The target is a peptidylprolyl isomerase from a candidate division KSB1 bacterium, possibly one domain of a larger protein.

Target sequence: MKPEADHIEVQHILIGFYGSLPGQSLNRPQSEAEALAKQVFEQAQQGADFDALVRQYSNDAYPGRYKLANAGVATTEGEYDRRMMVTGFGDVAFQLEVGEIGMAAYDPEKSKYGWHIIKRLQ

Starting nanobody: QVQLAESGGGLVQPGGSLRLSCSASGGIDSNYDMGWYRQAPGKQRELVASITGGSSGITNYADSVKGRFTISRDNVEKRVYLEMNNLKPEDTAVYYCNAGYGPFDYWGQGTQVTVSS

Backbone model:
């Protein structure tokens, strides 16, 4: 595991499926969400405009940008503690280099809302 | 700094009622979806009831509790409630408050509900 930064900023695309997001009426089955997430991840890694992909695909509110402080690090203005995050999201996010894109795959325990395609902005 | 605190659990007879309460503090606001999950010994944690954030307040329930349990929220007091009526032994579990929004996933420590004669 790489040493993790104390503070990062990320943007993400959330791709959910039927039943994964309380309060959203998503109709796509889990298998379609997985396929869509992989497709969008590939587009992002090939240099597509990430902000545009967020607008087009994300089930989270636009812009989906979050400033995070690592576990045990004091938060500053506008930051969230990593421990507030979906575990899979935090684990991917803090291993990214600036500009790098990763994916936290759906897992019923570690990433229960679906797939998070994550770009580290800072 | 963000905390979810459950209360209202306890021992109750079959057919009885309980009201669980969850208070939210710190960075959690009215935009978070909130819900109740439960875990009985030897079983996976399962969704019991959820309510969306914002003004919509859309609710969802597990089939096993429909018609018996009611979730509600108070955005002024930052609380979510679970009214549990006609309780059955199979409702025995630790009940967890959960809050989530976007990449966020917060859990309380849990409160024990035991339904036995």
């Amino acid at each position: 595991m790489k040493p993790e930064a104390d503070h990062i900023e990320v943007q993400h695309i959330l791709i959910g499926f039927y039943g994964s997001l309380p309060g959203q009426s998503l109709n796509r089955p889990q298998s379609e969400a997985e396929a869509l997430a992989k497709q969008v991840f590939e587009q992002a890694q090939q240099g597509a405009d990430f902000d545009a992909l967020v607008r087009q695909y994300s089930n989270d509110a636009y812009p989906g940008r979050y400033k995070l402080a690592n576990a045990g690090v004091a938060t500053t203005e506008g930051e969230y503690d990593r421990r507030m995050m979906v575990t899979g999201f935090g684990d991917v996010a803090f291993q990214l280099e600036v500009g790098e894109i990763g994916m936290a795959a759906y897992d019923p325990e570690k990433s229960k809302y679906g797939w998070h395609i994550i770009k580290r902005l800072q | 700094q963000v905390q979810l605190a459950e209360s209202g659990g306890g021992l109750v007879q079959p057919g009885g009622s309980l009201r669980l309460s969850c208070s939210a503090s710190g960075g959690i606001d009215s935009n978070y979806d909130m819900g109740w999950y439960r875990q009985a010994p030897g079983k996976q944690r399962e969704l019991v009831a959820s309510i969306t954030g914002g003004s919509s307040g859309i609710t969802n329930y597990a089939d096993s509790v429909k018609g018996r349990f009611t979730i509600s929220r108070d955005n002024v007091e930052k609380r979510v409630y679970l009214e549990m009526n006609n309780l059955k032994p199979e409702d025995t579990a630790v009940y967890y408050c959960n809050a989530g929004y976007g990449p966020f996933d917060y859990w309380g420590q849990g409160t024990q509900v035991t339904v036995s004669s």

All structures and binding effects here come from computation, not measurement. Numbering is sequential along each chain rather than by an antibody scheme.

The nanobody sits mainly on its CDR3. Pro103 and Phe104 lie against a largely hydrophobic target surface around Tyr66 and Met85, while the backbones of Pro103 and Asp105 hydrogen-bond to the target's Val86 and Met84. Binder residues Tyr37, Asn98 and Asp105 make polar contacts with target Lys112, and Thr52 in CDR2 rests on target Pro22 and Gly23. Each variant is built on the parent, the best design so far.

## Gly100 to Trp

Gly100, in CDR3, only grazes target Tyr113. The predicted takeaway for Trp here is that binding deteriorates. No reliable pose emerges, perhaps because there is too little room for an indole.

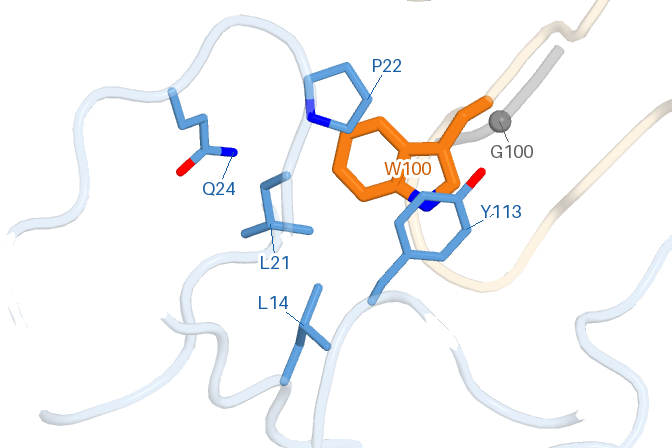
Gly100 to Trp near target Leu21, Pro22 and Tyr113, with the old side chain gray, the new one orange and target residues blue. Only one of the repeated predictions is pictured each time, with dashes for its possible hydrogen bonds; a bond that most other predictions lack is treated as absent in the text.

## Asp105 to Leu

Asp105 pairs its backbone with target Met84, lies against Val86 and forms a salt bridge with Lys112. Set against the parent, the Leu variant is a weaker predicted binder. Its placement is uncertain. Leu cannot form the salt bridge, and this site may prefer a small polar group.

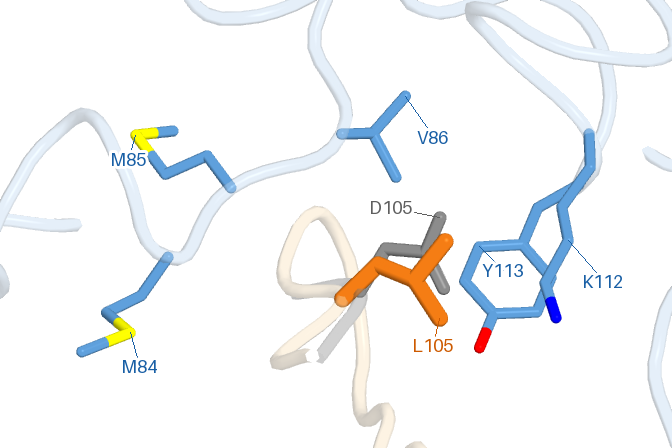
Asp105 to Leu beside target Met84, Val86 and Lys112.

## Phe104 to Val, Asp105 to Ile, Tyr106 to Trp

Phe104 contacts target Tyr66, Tyr80, Met84 and Met85, while Asp105 and Tyr106 both meet Met84. Together, these CDR3 changes decrease predicted affinity. The model finds no convincing pose. Losing both an aromatic ring and a charge could be costly, but the effects cannot be separated.

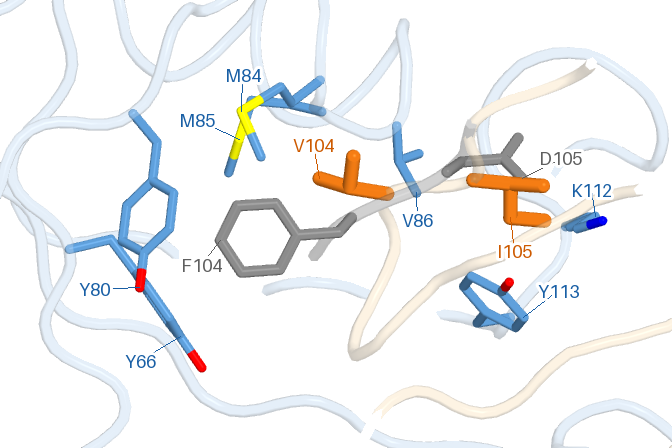
Phe104 to Val and Asp105 to Ile, laid onto the parent's pose, near target Tyr66, Tyr80 and Lys112.

## Asp33 to Tyr, Ile58 to Val, Pro103 to Asp

Asp33 in CDR1 and Ile58 in CDR2 skim target Pro22 and Gly23, respectively. Pro103 nestles against target His12, Tyr66, Met85 and Phe89. The computed effect is unfavorable, with no dependable pose. Burying a carboxylate at 103 is a plausible cause, though it is not tested alone.

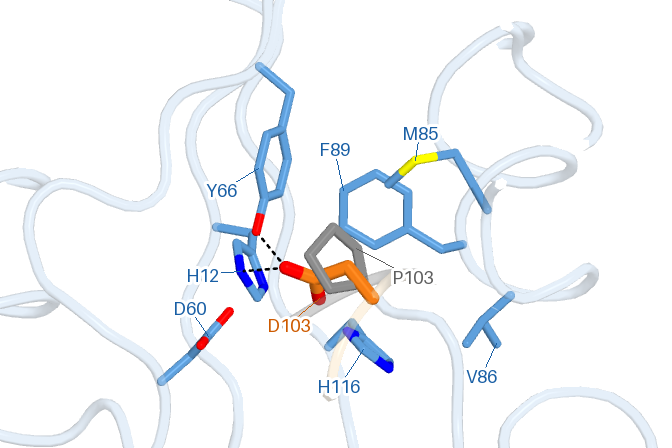
Pro103 to Asp among target His12, Tyr66, Met85 and Phe89.

## Gly102 to Glu, Phe104 to Trp

Gly102 lightly brushes target His12, Leu14, Asp60, Tyr113 and His116, and Phe104 covers the Tyr66 and Tyr80 patch. With this pair, predicted binding deteriorates and the pose is unresolved. Either larger side chain might crowd the site, and Glu could also repel target Asp60.

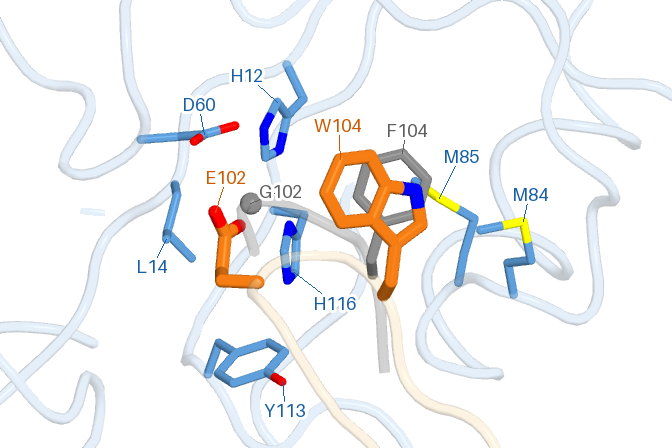
Gly102 to Glu and Phe104 to Trp near target His12, Asp60 and Met85.

## Ser50 to Met, Asp105 to Leu

Ser50, in CDR2, makes marginal contact with target Pro22, and Asp105 pairs with target Lys112. This variant is modelled as a weaker binder than the parent, without a settled pose. Leu105 is unfavorable by itself, so little can be learned about Met50.

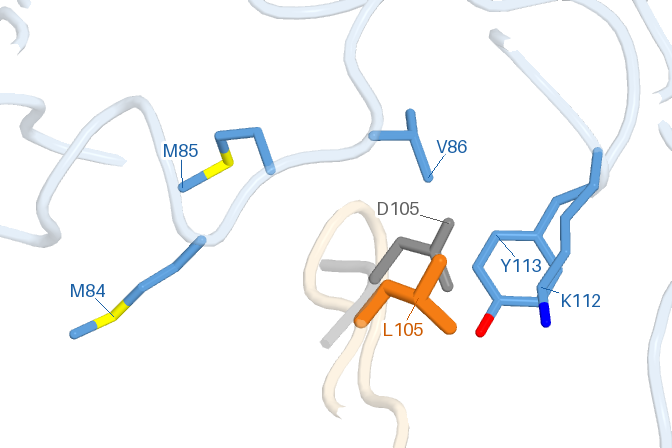
Asp105 to Leu with target Met84, Val86 and Lys112.

## Tyr32 to Asp, Asp33 to Ala

In CDR1, Tyr32 has no lasting target contact and Asp33 just reaches target Pro22. The two changes increase predicted affinity, and this variant becomes the parent. Ala33 rests on Pro22, the binder's Phe104 gains a backbone hydrogen bond to target Tyr113, and Asp32 stays unengaged. A methyl group may suit the proline ring, but neither change can be credited alone.

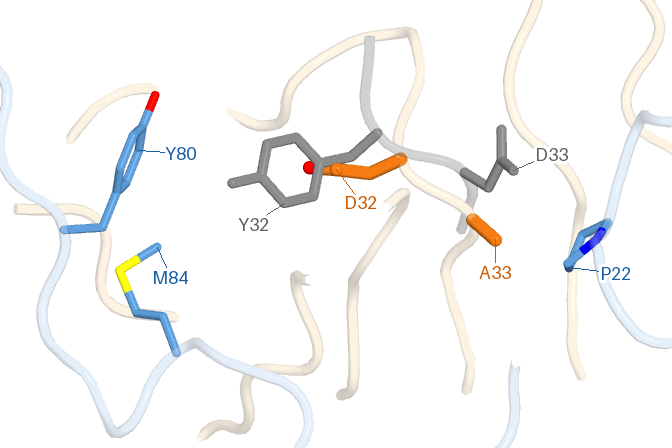
Tyr32 to Asp and Asp33 to Ala, with target Pro22, Tyr80 and Met84.

## Pro103 to Val

Pro103 occupies the target pocket formed by His12, Tyr66, Met85 and Phe89. The computed effect of Val is roughly null, so the parent stays. Val keeps the same contacts. The binder's Gly100 gains a backbone hydrogen bond to target Tyr113 and Tyr101 engages target Leu21 and Pro22, but the new Ala33 and Phe104 contacts vanish. These shifts may offset one another.

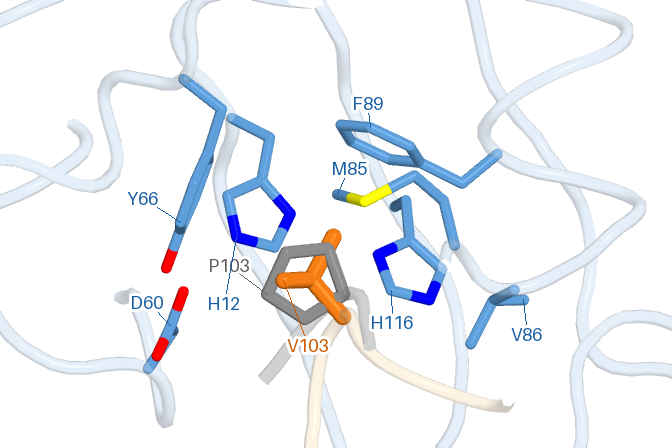
Pro103 to Val among target His12, Tyr66, Met85 and Phe89.

## Gly100 to Asp, Phe104 to Leu

Gly100 sits at the edge of target Tyr113. Phe104 hydrogen-bonds to that residue through its backbone and contacts target Tyr66, Tyr80 and Met85. Here predicted binding deteriorates sharply, and no credible pose remains. A charge in a tight space, the loss of aromatic packing, or both could be responsible.

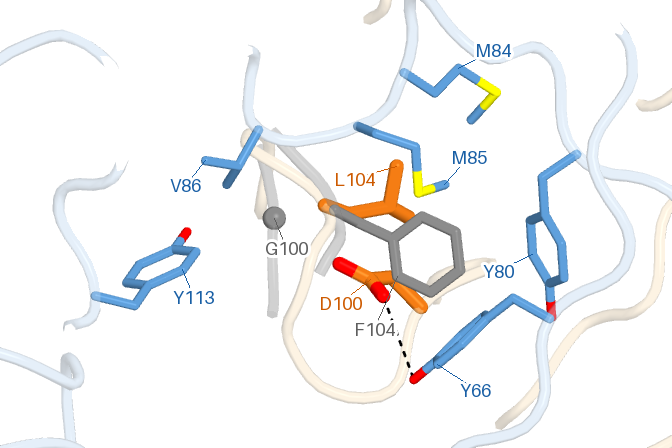
Gly100 to Asp and Phe104 to Leu near target Tyr66, Tyr80 and Tyr113.

## Asp105 to Val

Asp105 still contacts target Met84, Val86 and Lys112. Against the parent, the Val variant is a far weaker predicted binder and cannot be placed reliably. Since Val is compact, bulk alone seems an unlikely explanation, which points toward a need for Asp's polarity or shape.

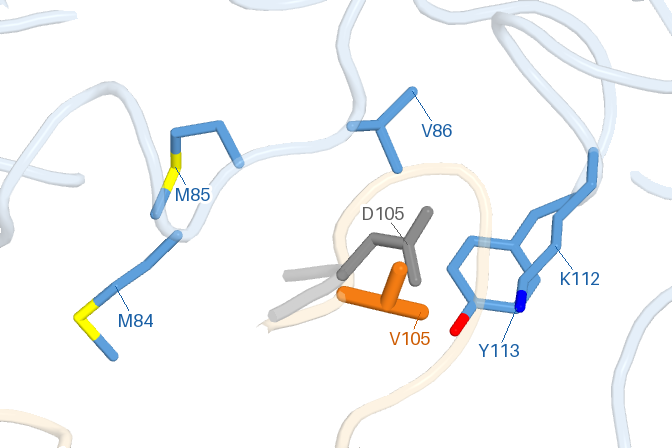
Asp105 to Val, laid onto the parent's pose, beside target Met84, Val86 and Lys112.

## Pro103 to Ala

Pro103 lines the hydrophobic pocket and hydrogen-bonds to the backbone of target Val86. The change to Ala increases predicted affinity and is carried forward. Ala keeps that bond but packs only against target Tyr66 and Phe89, while the rest of the binder trades contacts just as it does with Val. Releasing proline's constraint may let the loop settle, though the contacts do not explain why Ala outperforms Val.

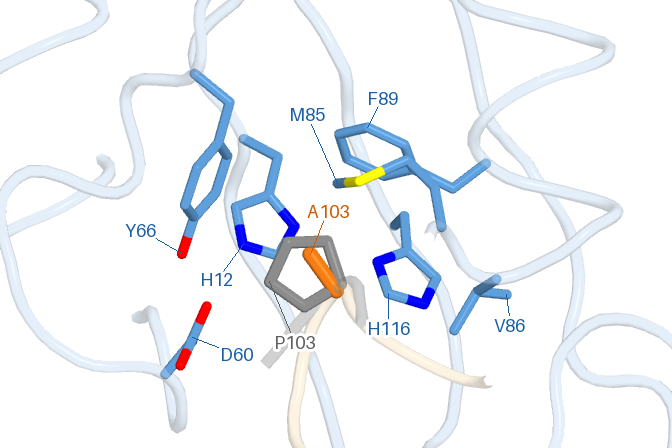
Pro103 to Ala near target Tyr66, Val86 and Phe89.

## Ala33 to Asp, Thr52 to Arg, Ala103 to Val

In this parent, Ala33 has no steady contact, Thr52 leans on target Pro22, and Ala103 touches target Tyr66 and Phe89. The computed effect is favorable, and all three changes are kept.

Asp33 forms a salt bridge with target Lys112 and both packs against and hydrogen-bonds to Tyr113. Arg52 retains Pro22 and reaches the backbone of target Gly19 and Ser20. Val103 adds target His12, Met85 and His116. Elsewhere, the binder's Gln1 replaces Val2 against target Met84, Asn31 meets Pro22, and Asn98 and Asp105 release Lys112. The new polar links may help, but this variant does not isolate any one change.

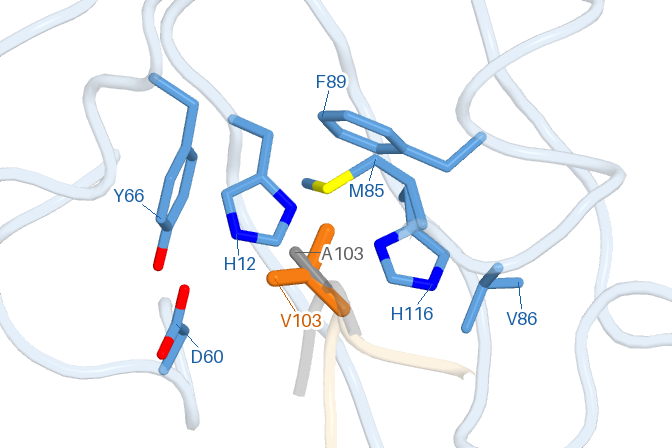
Ala103 to Val among target His12, Tyr66, Met85, Phe89 and His116.

## Gly100 to Ala

Gly100 now hydrogen-bonds to target Tyr113 through its backbone. With Ala, predicted binding improves, giving a new parent. The bond persists and the methyl group packs against Tyr113. The site seems to have room for a small nonpolar group, consistent with the poorer Trp and Asp variants.

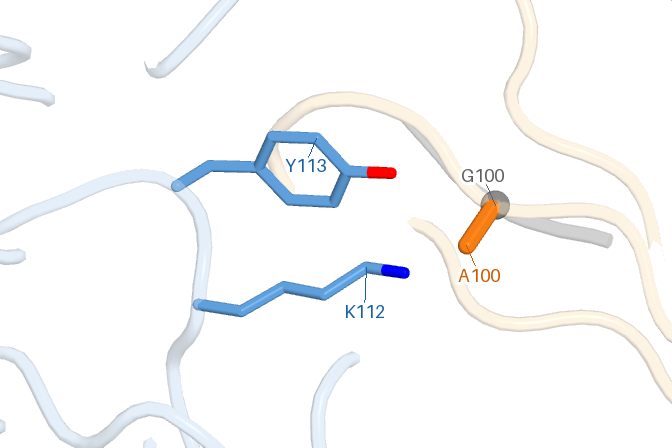
Gly100 to Ala beside target Lys112 and Tyr113.

## Asp105 to Tyr

Asp105 retains its backbone bond to target Met84 and its contact with Val86, but no salt bridge. The Tyr variant is modelled as a far weaker binder than the parent. Tyr keeps both contacts, so they do not explain the drop. Asp's value apparently goes beyond pairing with target Lys112, perhaps to general charge complementarity or loop shape.

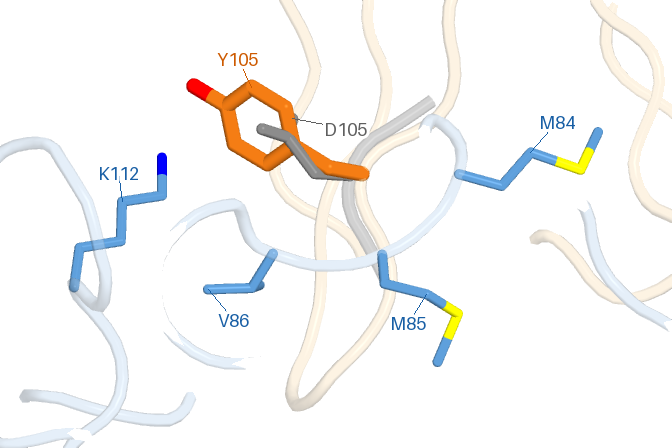
Asp105 to Tyr near target Met84, Val86 and Lys112.

## Arg52 to Ser

Arg52 hydrogen-bonds to the backbone of target Gly19 and Ser20 and lies against Pro22. The change to Ser decreases predicted affinity. Ser makes no steady contact and is probably too short to reach this loop, which supports a contribution from Arg52 itself.

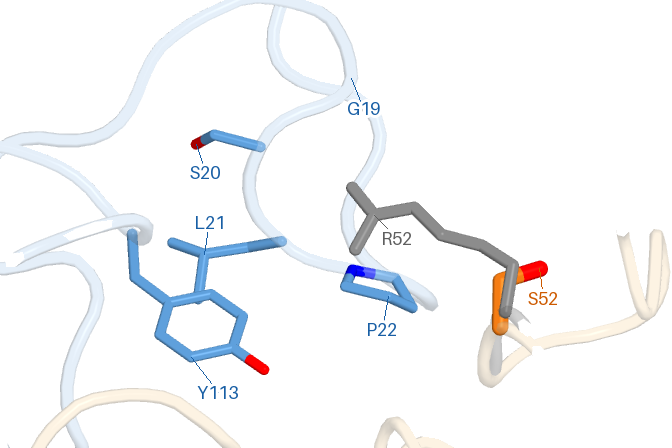
Arg52 to Ser beside target Gly19, Ser20 and Pro22.

## Ser55 to Gly, Ser56 to Gly

Neither CDR2 serine has a persistent target contact. The computed effect is about null, and the parent stays. The glycines are also unengaged, as would be expected outside the interface.

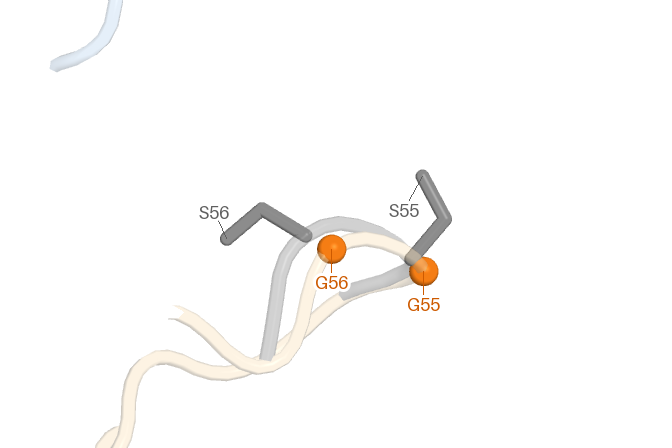
Ser55 to Gly and Ser56 to Gly, with no target residue close enough to draw.

## The resulting design

The best design is the Gly100 to Ala variant. It differs from the start by Asp32, Arg52, Ala100 and Val103, has a confidently modelled interface, and is predicted to bind far better.

Final nanobody: QVQLAESGGGLVQPGGSLRLSCSASGGIDSNDDMGWYRQAPGKQRELVASIRGGSSGITNYADSVKGRFTISRDNVEKRVYLEMNNLKPEDTAVYYCNAAYGVFDYWGQGTQVTVSS

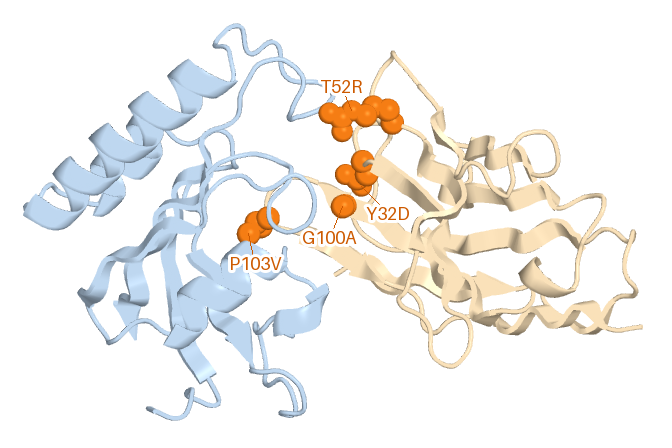
The final complex, with the target pale blue, the binder pale orange and side chains that differ from the start as orange spheres.

## What this target wants

The predictions favor a CDR3 that pairs its backbone with target Val86 and Met84 through positions 103 and 105. Position 103 suits a compact nonpolar side chain, such as Ala or Val, against target Tyr66 and Phe89. Position 105 favors Asp over every replacement tried, even without its salt bridge. Phe104 is worth keeping against target Tyr66, Tyr80 and Met85, though its replacements appear only in combinations.

Around this core, the predictions favor Ala100 against target Tyr113 and a long hydrogen-bond donor, Arg52, reaching target Gly19 and Ser20. The binder's Asp33 also engages Tyr113, Tyr101 holds the target loop from Leu21 to Gln24, and Tyr106 covers target Met84. Positions 55 and 56 appear tolerant.

The predictions argue against bulk at 100 and against hydrophobic or aromatic residues at 105. Less certainly, they also discourage acidic side chains at 100, 102 and 103.